Client: The target is a bacterial GIY-YIG domain-containing protein: MELSYVYILRCSDGTYYTGVASNLEKRLVDHQMGEDPKSYTAKRRPVELVWYSEFSDITIAISKEKQIKNWSKFKKEALIAGRYSDLPNLAKKKFN

The starting nanobody is: EVQLVESGGGLVQPGRSLTLSCAASGSTFSSLMDGWYRQAPGKQRELVAAITSSDTDYADSVKGRFTISRDNAKNSIYLQMNSLRPEDTALYYCARLIRDPVFRTYWGQGTQVTVSS

Co-folded model of the target and the binder:
Amino acid sequence: MELSYVYILRCSDGTYYTGVASNLEKRLVDHQMGEDPKSYTAKRRPVELVWYSEFSDITIAISKEKQIKNWSKFKKEALIAGRYSDLPNLAKKKFN
Amino acid sequence: EVQLVESGGGLVQPGRSLTLSCAASGSTFSSLMDGWYRQAPGKQRELVAAITSSDTDYADSVKGRFTISRDNAKNSIYLQMNSLRPEDTALYYCARLIRDPVFRTYWGQGTQVTVSS
């Protein structure tokens, strides 16, 4: 079963970027190297990985990425800080 | 708390080589990513070489000339820089990304590399 990851980066200007990837480590490297020089994150490097969650169903991961992407900065910060009582629960499945 | 100390920078002529070292201390957690970043005056700090548990990767501008490696027994990260060019002139930082228990990137203070004819 291939896992998918929804993740949040904090950009150098203090803004947030939300994404989805099957290989989180490779995707983070791509962001930091500015693989797409016109992208939001390439212009705001260095970026910091500040949160992620694993999903076993790519369709659910994509839906959650779109949901979180549209959250306010306050909600994103609550998620990052672990204040889950103020947020929808995210589906998380772990595979060894 | 993780501390990173870079060394090995200096002034060199174009075409020469340098090896940068980064001594890490204070961590027993697995690193998600170790990397060498560089920052030239007036530019963004950019990742030029990365090592993860599964792979290494390089920016196009250094591919084939730079090699990142890691010695876990010495808790050290290295950057071999060959065929140095004037455009490689920058302040070089090592960085380590750890989950402890939140994600945190630790940075060294930087070591200056100057390539001048």

Consultant: All the structures and binding effects we discuss are computed predictions, not measurements.

Client: Numbering sequentially along each chain, the first round is S53F in CDR2, where serine grazes target E25. Does it improve binding?

Consultant: No, predicted binding is much worse, with no reliable pose. The ring may fit poorly beside that glutamate.

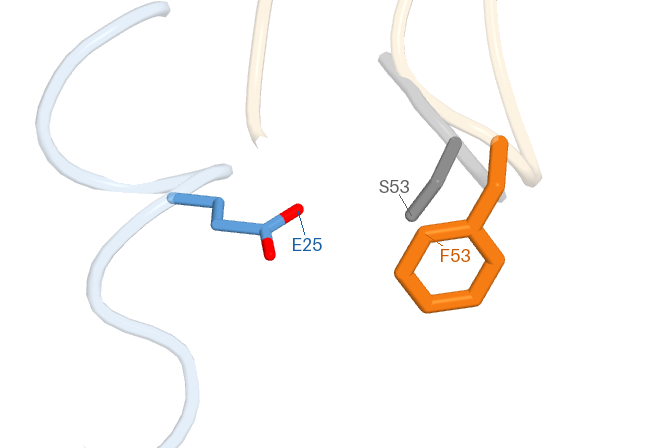
S53F beside target E25, with the old side chain gray, the new one orange and the target blue. Here and below, any dashes link polar atoms that lie close in one sampled model; some don't hold up in repeat predictions, and the text doesn't count them.

Client: In CDR3, L97 rests against target L49. Is L97Y worth pursuing?

Consultant: No, it's predicted to bind worse. No dependable pose emerges, but tyrosine may be too large here.

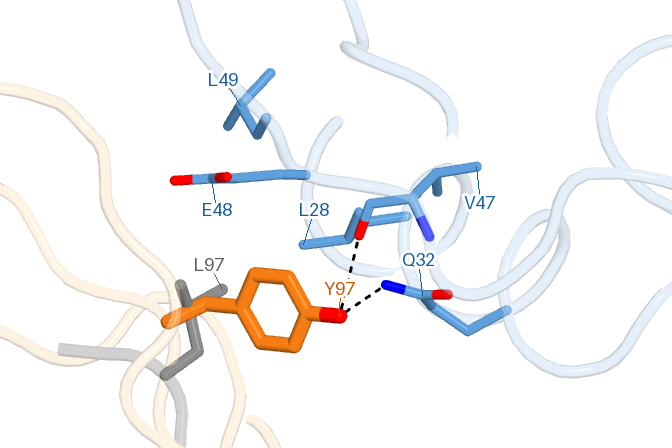
L97Y near target L28, Q32 and L49.

Client: Back beside target E25, does S53N give better affinity than the parent sequence?

Consultant: No, poorer predicted affinity. The binder's placement is uncertain, so contacts can't explain why.

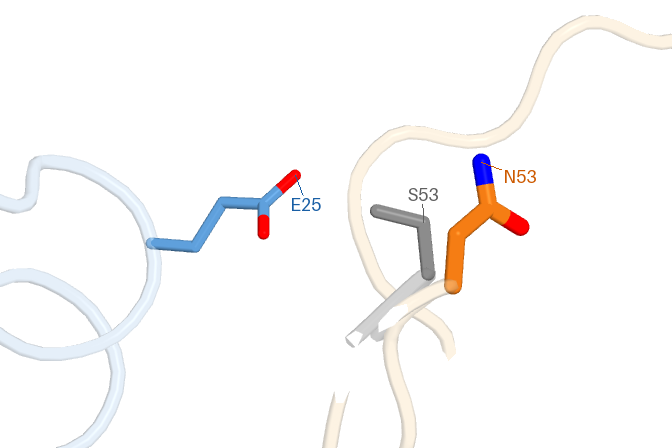
S53N beside target E25.

Client: Next come S53M, D57T and R99K. S53 grazes target E25, D57 salt-bridges target K26 and touches V29 and M33, and R99 hydrogen-bonds to target Y52. Do they improve binding?

Consultant: No, they're roughly neutral in the model. M53 still grazes target E25, T57 keeps only target V29, and K99 has no stable partner. New contacts with target P46 and E48 may offset the losses.

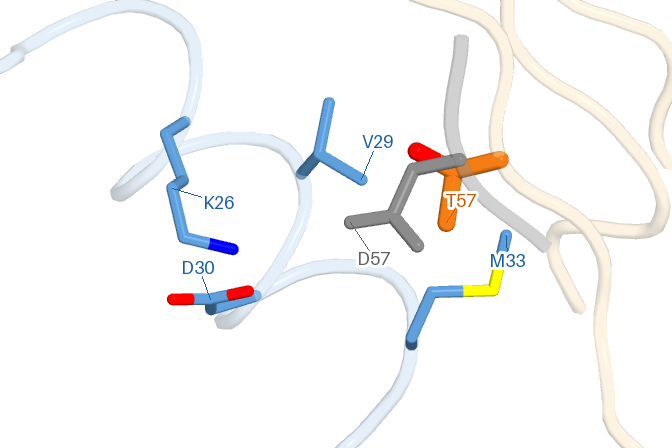
D57T near target K26, V29, D30 and M33.

Client: D57 pairs with target K26 but also sits near the negatively charged target D30. Is D57Y worth pursuing?

Consultant: Yes, it's predicted to bind much better, and it becomes the parent sequence. Tyrosine hydrogen-bonds to target E25 and lies against K26 and V29. It probably helps by covering that helix while removing the repulsion from D30.

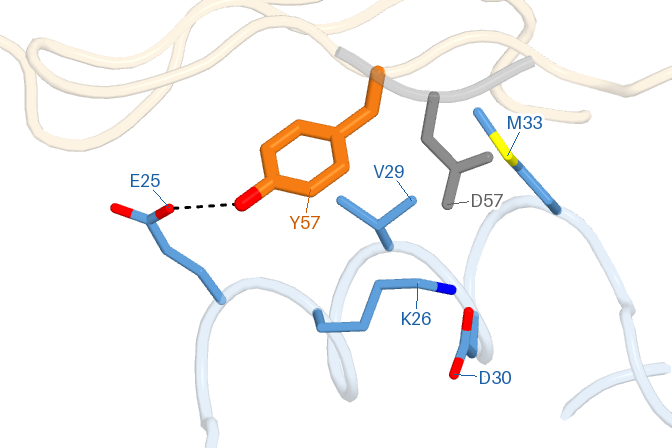
D57Y near target E25, K26, V29 and D30.

Client: Now T52H, Y57M and V102L. T52 and Y57 both hydrogen-bond to target E25, while V102 brushes target I80 and A81. Is affinity better?

Consultant: No, computed affinity is far poorer, without a trustworthy pose. Replacing two partners of E25 could be responsible, but no mutation is isolated.

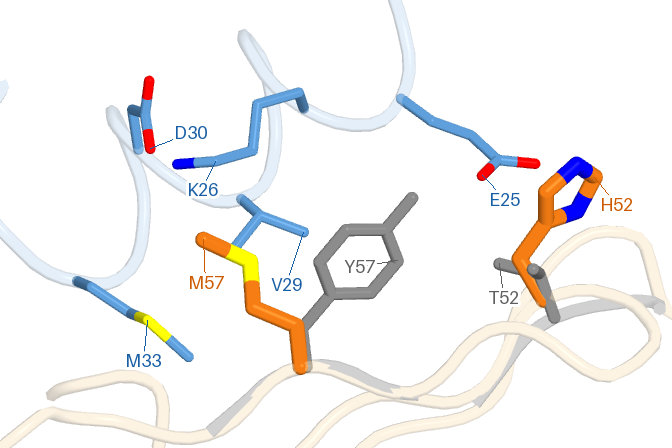
Y57M and T52H laid onto the parent's pose, near target E25, K26 and V29.

Client: Does Y57S, replacing the ring against target E25, K26 and V29, improve binding?

Consultant: No, it makes predicted binding much worse. Serine only skims target V29 and M33, and binder T52 loses its hydrogen bond to target E25. This suggests tyrosine offers more than just removal of aspartate's charge.

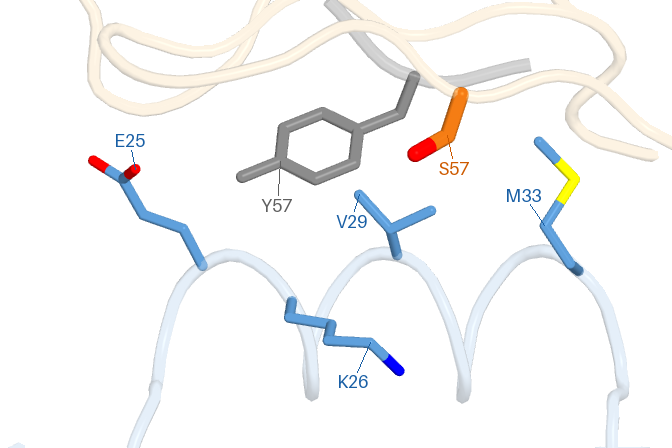
Y57S near target E25, K26, V29 and M33.

Client: A59 touches target M33, F103 spans target L49 through Y52, and T105 touches target E48. Is a variant with A59I, F103W and T105L worth pursuing?

Consultant: Not for binding; the prediction is about unchanged. I59 and L105 keep those partners, and L105 adds a backbone hydrogen bond to target E48. However, W103 loses target W51 and Y57 loses its bond to target E25, so gains and losses may cancel.

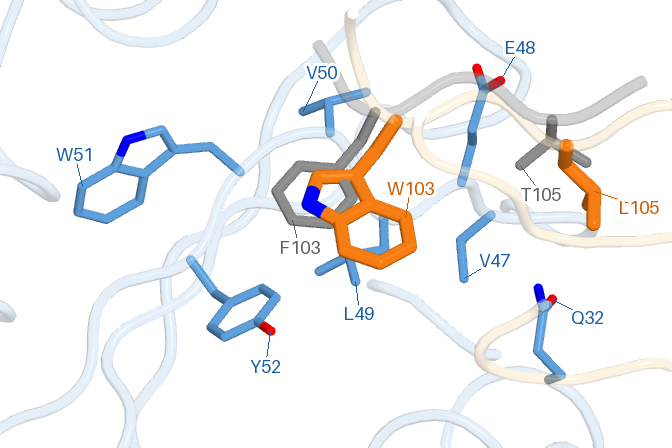
F103W and T105L along target E48 through Y52.

Client: On that same target strand, L49 through Y52, does F103L alone give better affinity?

Consultant: Yes, better predicted affinity, so it joins the parent sequence. Leucine touches the same residues as phenylalanine. It may fit the strand more comfortably, though the contacts don't explain the gain.

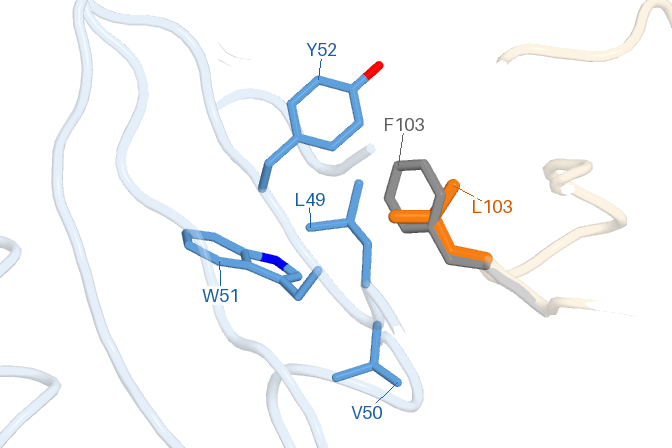
F103L against target L49, V50, W51 and Y52.

Client: D55 in CDR2 has no lasting contact with the target. Does D55G improve binding?

Consultant: No, modelled binding gets worse. Glycine has no partner either. Some contacts appear elsewhere, but binder M33 loses target E25 and V29, and binder L47 loses a backbone bond to target Q32. A looser loop might be the cause.

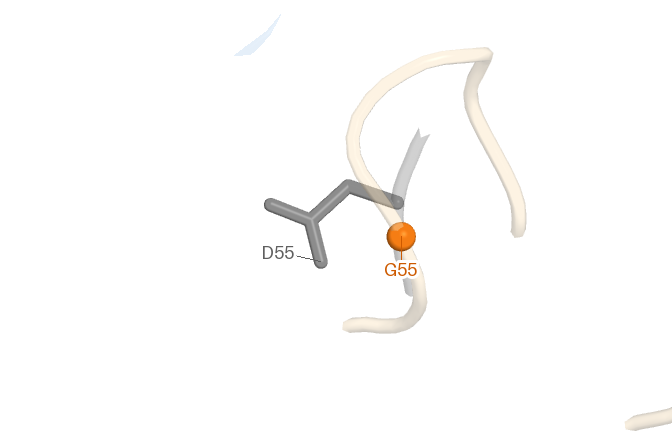
D55G, with no target residue close enough to draw.

Client: T52 hydrogen-bonds to target E25, V102 touches target A81, and T105's backbone bonds to target E48. Is combining T52R, V102L and T105R worthwhile?

Consultant: No, it's expected to bind far worse, and no pose is convincing. Long arginines may crowd sites that suit threonine, though the blame can't be divided.

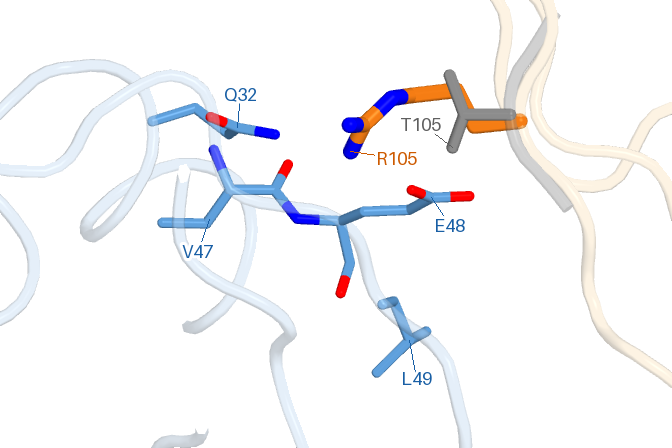
T105R laid onto the parent's pose, near target Q32, V47, E48 and L49.

Client: L97 still rests on target L49. Does L97I give better affinity?

Consultant: No, about equal predicted affinity. Isoleucine leaves target L49 and just reaches L28, while Y57 loses its bond to target E25. Neither lost contact seems decisive.

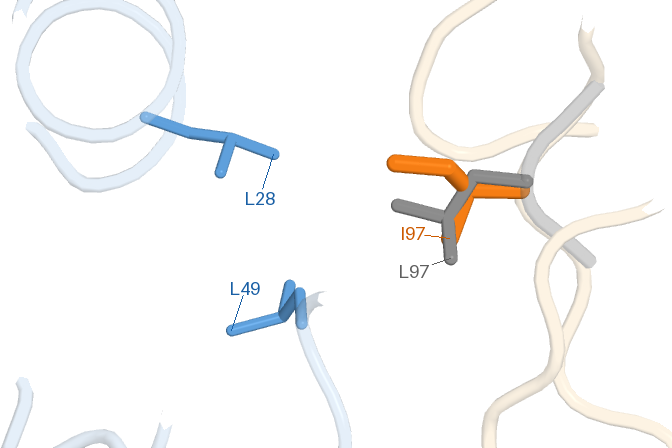
L97I near target L28 and L49.

Client: Y57 bonds to target E25 and covers K26 and V29. Does Y57K improve binding?

Consultant: No, predicted binding is much worse. Lysine forms salt bridges with target D30 and E35 but sits near the positive target K26. The pose shifts, and framework Y37 loses its packing against target Q32. Repulsion and displacement plausibly outweigh the new bridges.

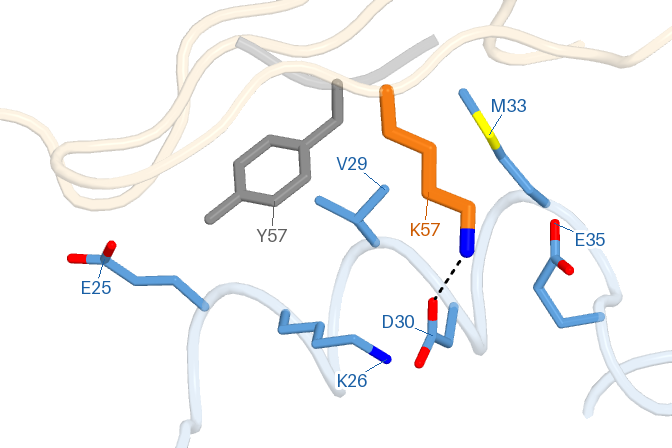
Y57K near target K26, V29, D30 and E35.

Client: T52, S54 and Y57 all hydrogen-bond to target E25. Is a variant with T52V, S54R and Y57R worth pursuing?

Consultant: No, it binds worse in the model. V52 lies against target E25, K26 and V29, R54 finds no steady partner, and R57 bridges to target D30 and E35. The pose shifts again, and Y37's hydrogen bond to target Q32 goes. Giving up the bonds to E25 probably contributes.

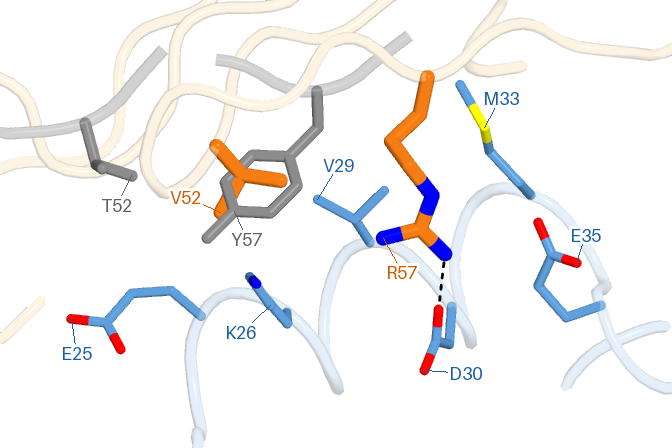
Y57R and T52V near target E25, K26, D30 and E35.

Client: In CDR3, L97 touches target L49, while I98 and D100 have no stable contacts. Do L97Q, I98L and D100G give better affinity?

Consultant: Yes, better computed affinity, and all three enter the parent sequence. Q97 nestles against target L28 and L49 and hydrogen-bonds to L49's backbone. L98 and G100 still lack partners. Target E25 gains a bond from S53 and loses the one from Y57. Glutamine's bond is a plausible reason, but the other mutations could help by reshaping the loop.

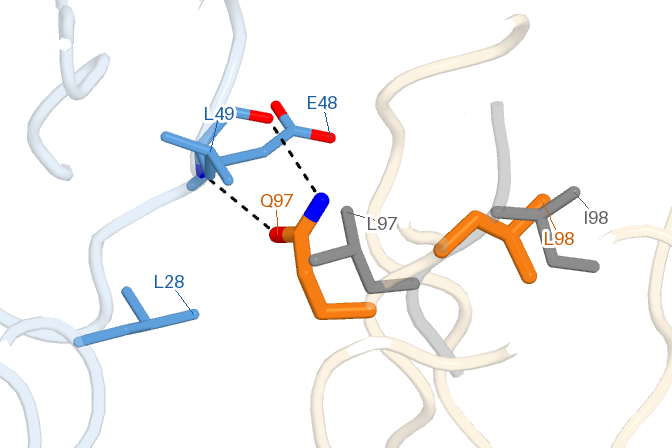
L97Q and I98L near target L28, E48 and L49.

Client: S54 bonds to target E25, D55 has no steady partner, and Y57 covers target K26 and V29. Do S54G, D55G and Y57N improve binding?

Consultant: No, the prediction is roughly neutral. G54 grazes target E25, G55 stays unengaged, and N57 keeps only target V29. T52 loses its bond to E25, but S53 adds one through its backbone, and binder L32 reaches target L24 and L28. A more flexible loop may compensate, so tyrosine isn't indispensable in every setting.

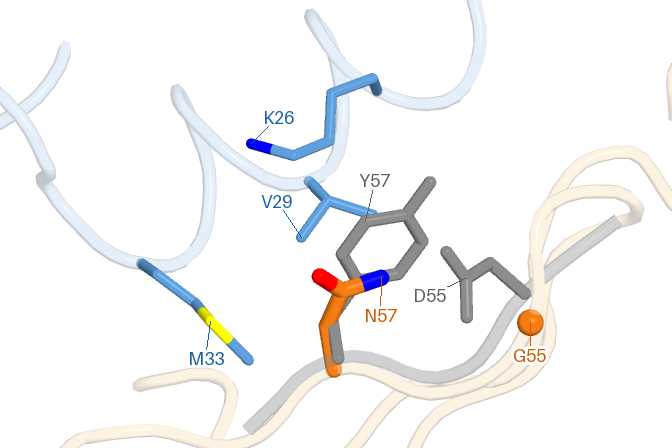
Y57N and D55G with target K26, V29 and M33.

Client: Which design is best overall?

Consultant: The one carrying D57Y, L97Q, I98L, D100G and F103L. It has a confidently modelled interface and is predicted to bind far better than the start: EVQLVESGGGLVQPGRSLTLSCAASGSTFSSLMDGWYRQAPGKQRELVAAITSSDTYYADSVKGRFTISRDNAKNSIYLQMNSLRPEDTALYYCARQLRGPVLRTYWGQGTQVTVSS

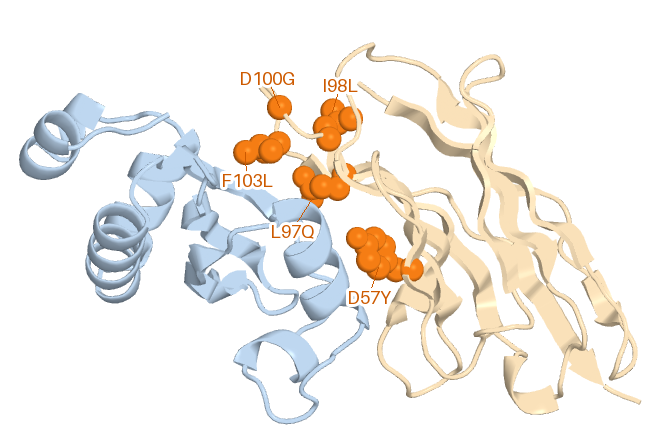
The final complex, with the target pale blue, the binder pale orange and the changed side chains as orange spheres.

Client: What does this target want from a binder?

Consultant: Along the target helix, the predictions favor tyrosine at binder position 57 over target K26 and V29, with small hydroxyl side chains at 52, 53 and 54 around target E25. Along the target strand, they favor leucine over larger rings at 103, against L49 through Y52. They also favor glutamine at 97 reaching target L49's backbone, at least alongside binder L98 and G100.

Unchanged residues complete the interface. Binder M33 and L47 cover target V29, Y37 bonds to target Q32, and Q44 and W107 hold the target stretch from A42 to P46. R99 engages target E25 and Y52, and T105 engages target E48.

The predictions argue against lysine or serine at 57, phenylalanine or asparagine at 53, tyrosine at 97, and D55G alone. Combinations that replace T52 also fare poorly. On this surface, close packing and uncharged hydrogen-bonding side chains look more useful than new salt bridges to target D30 and E35.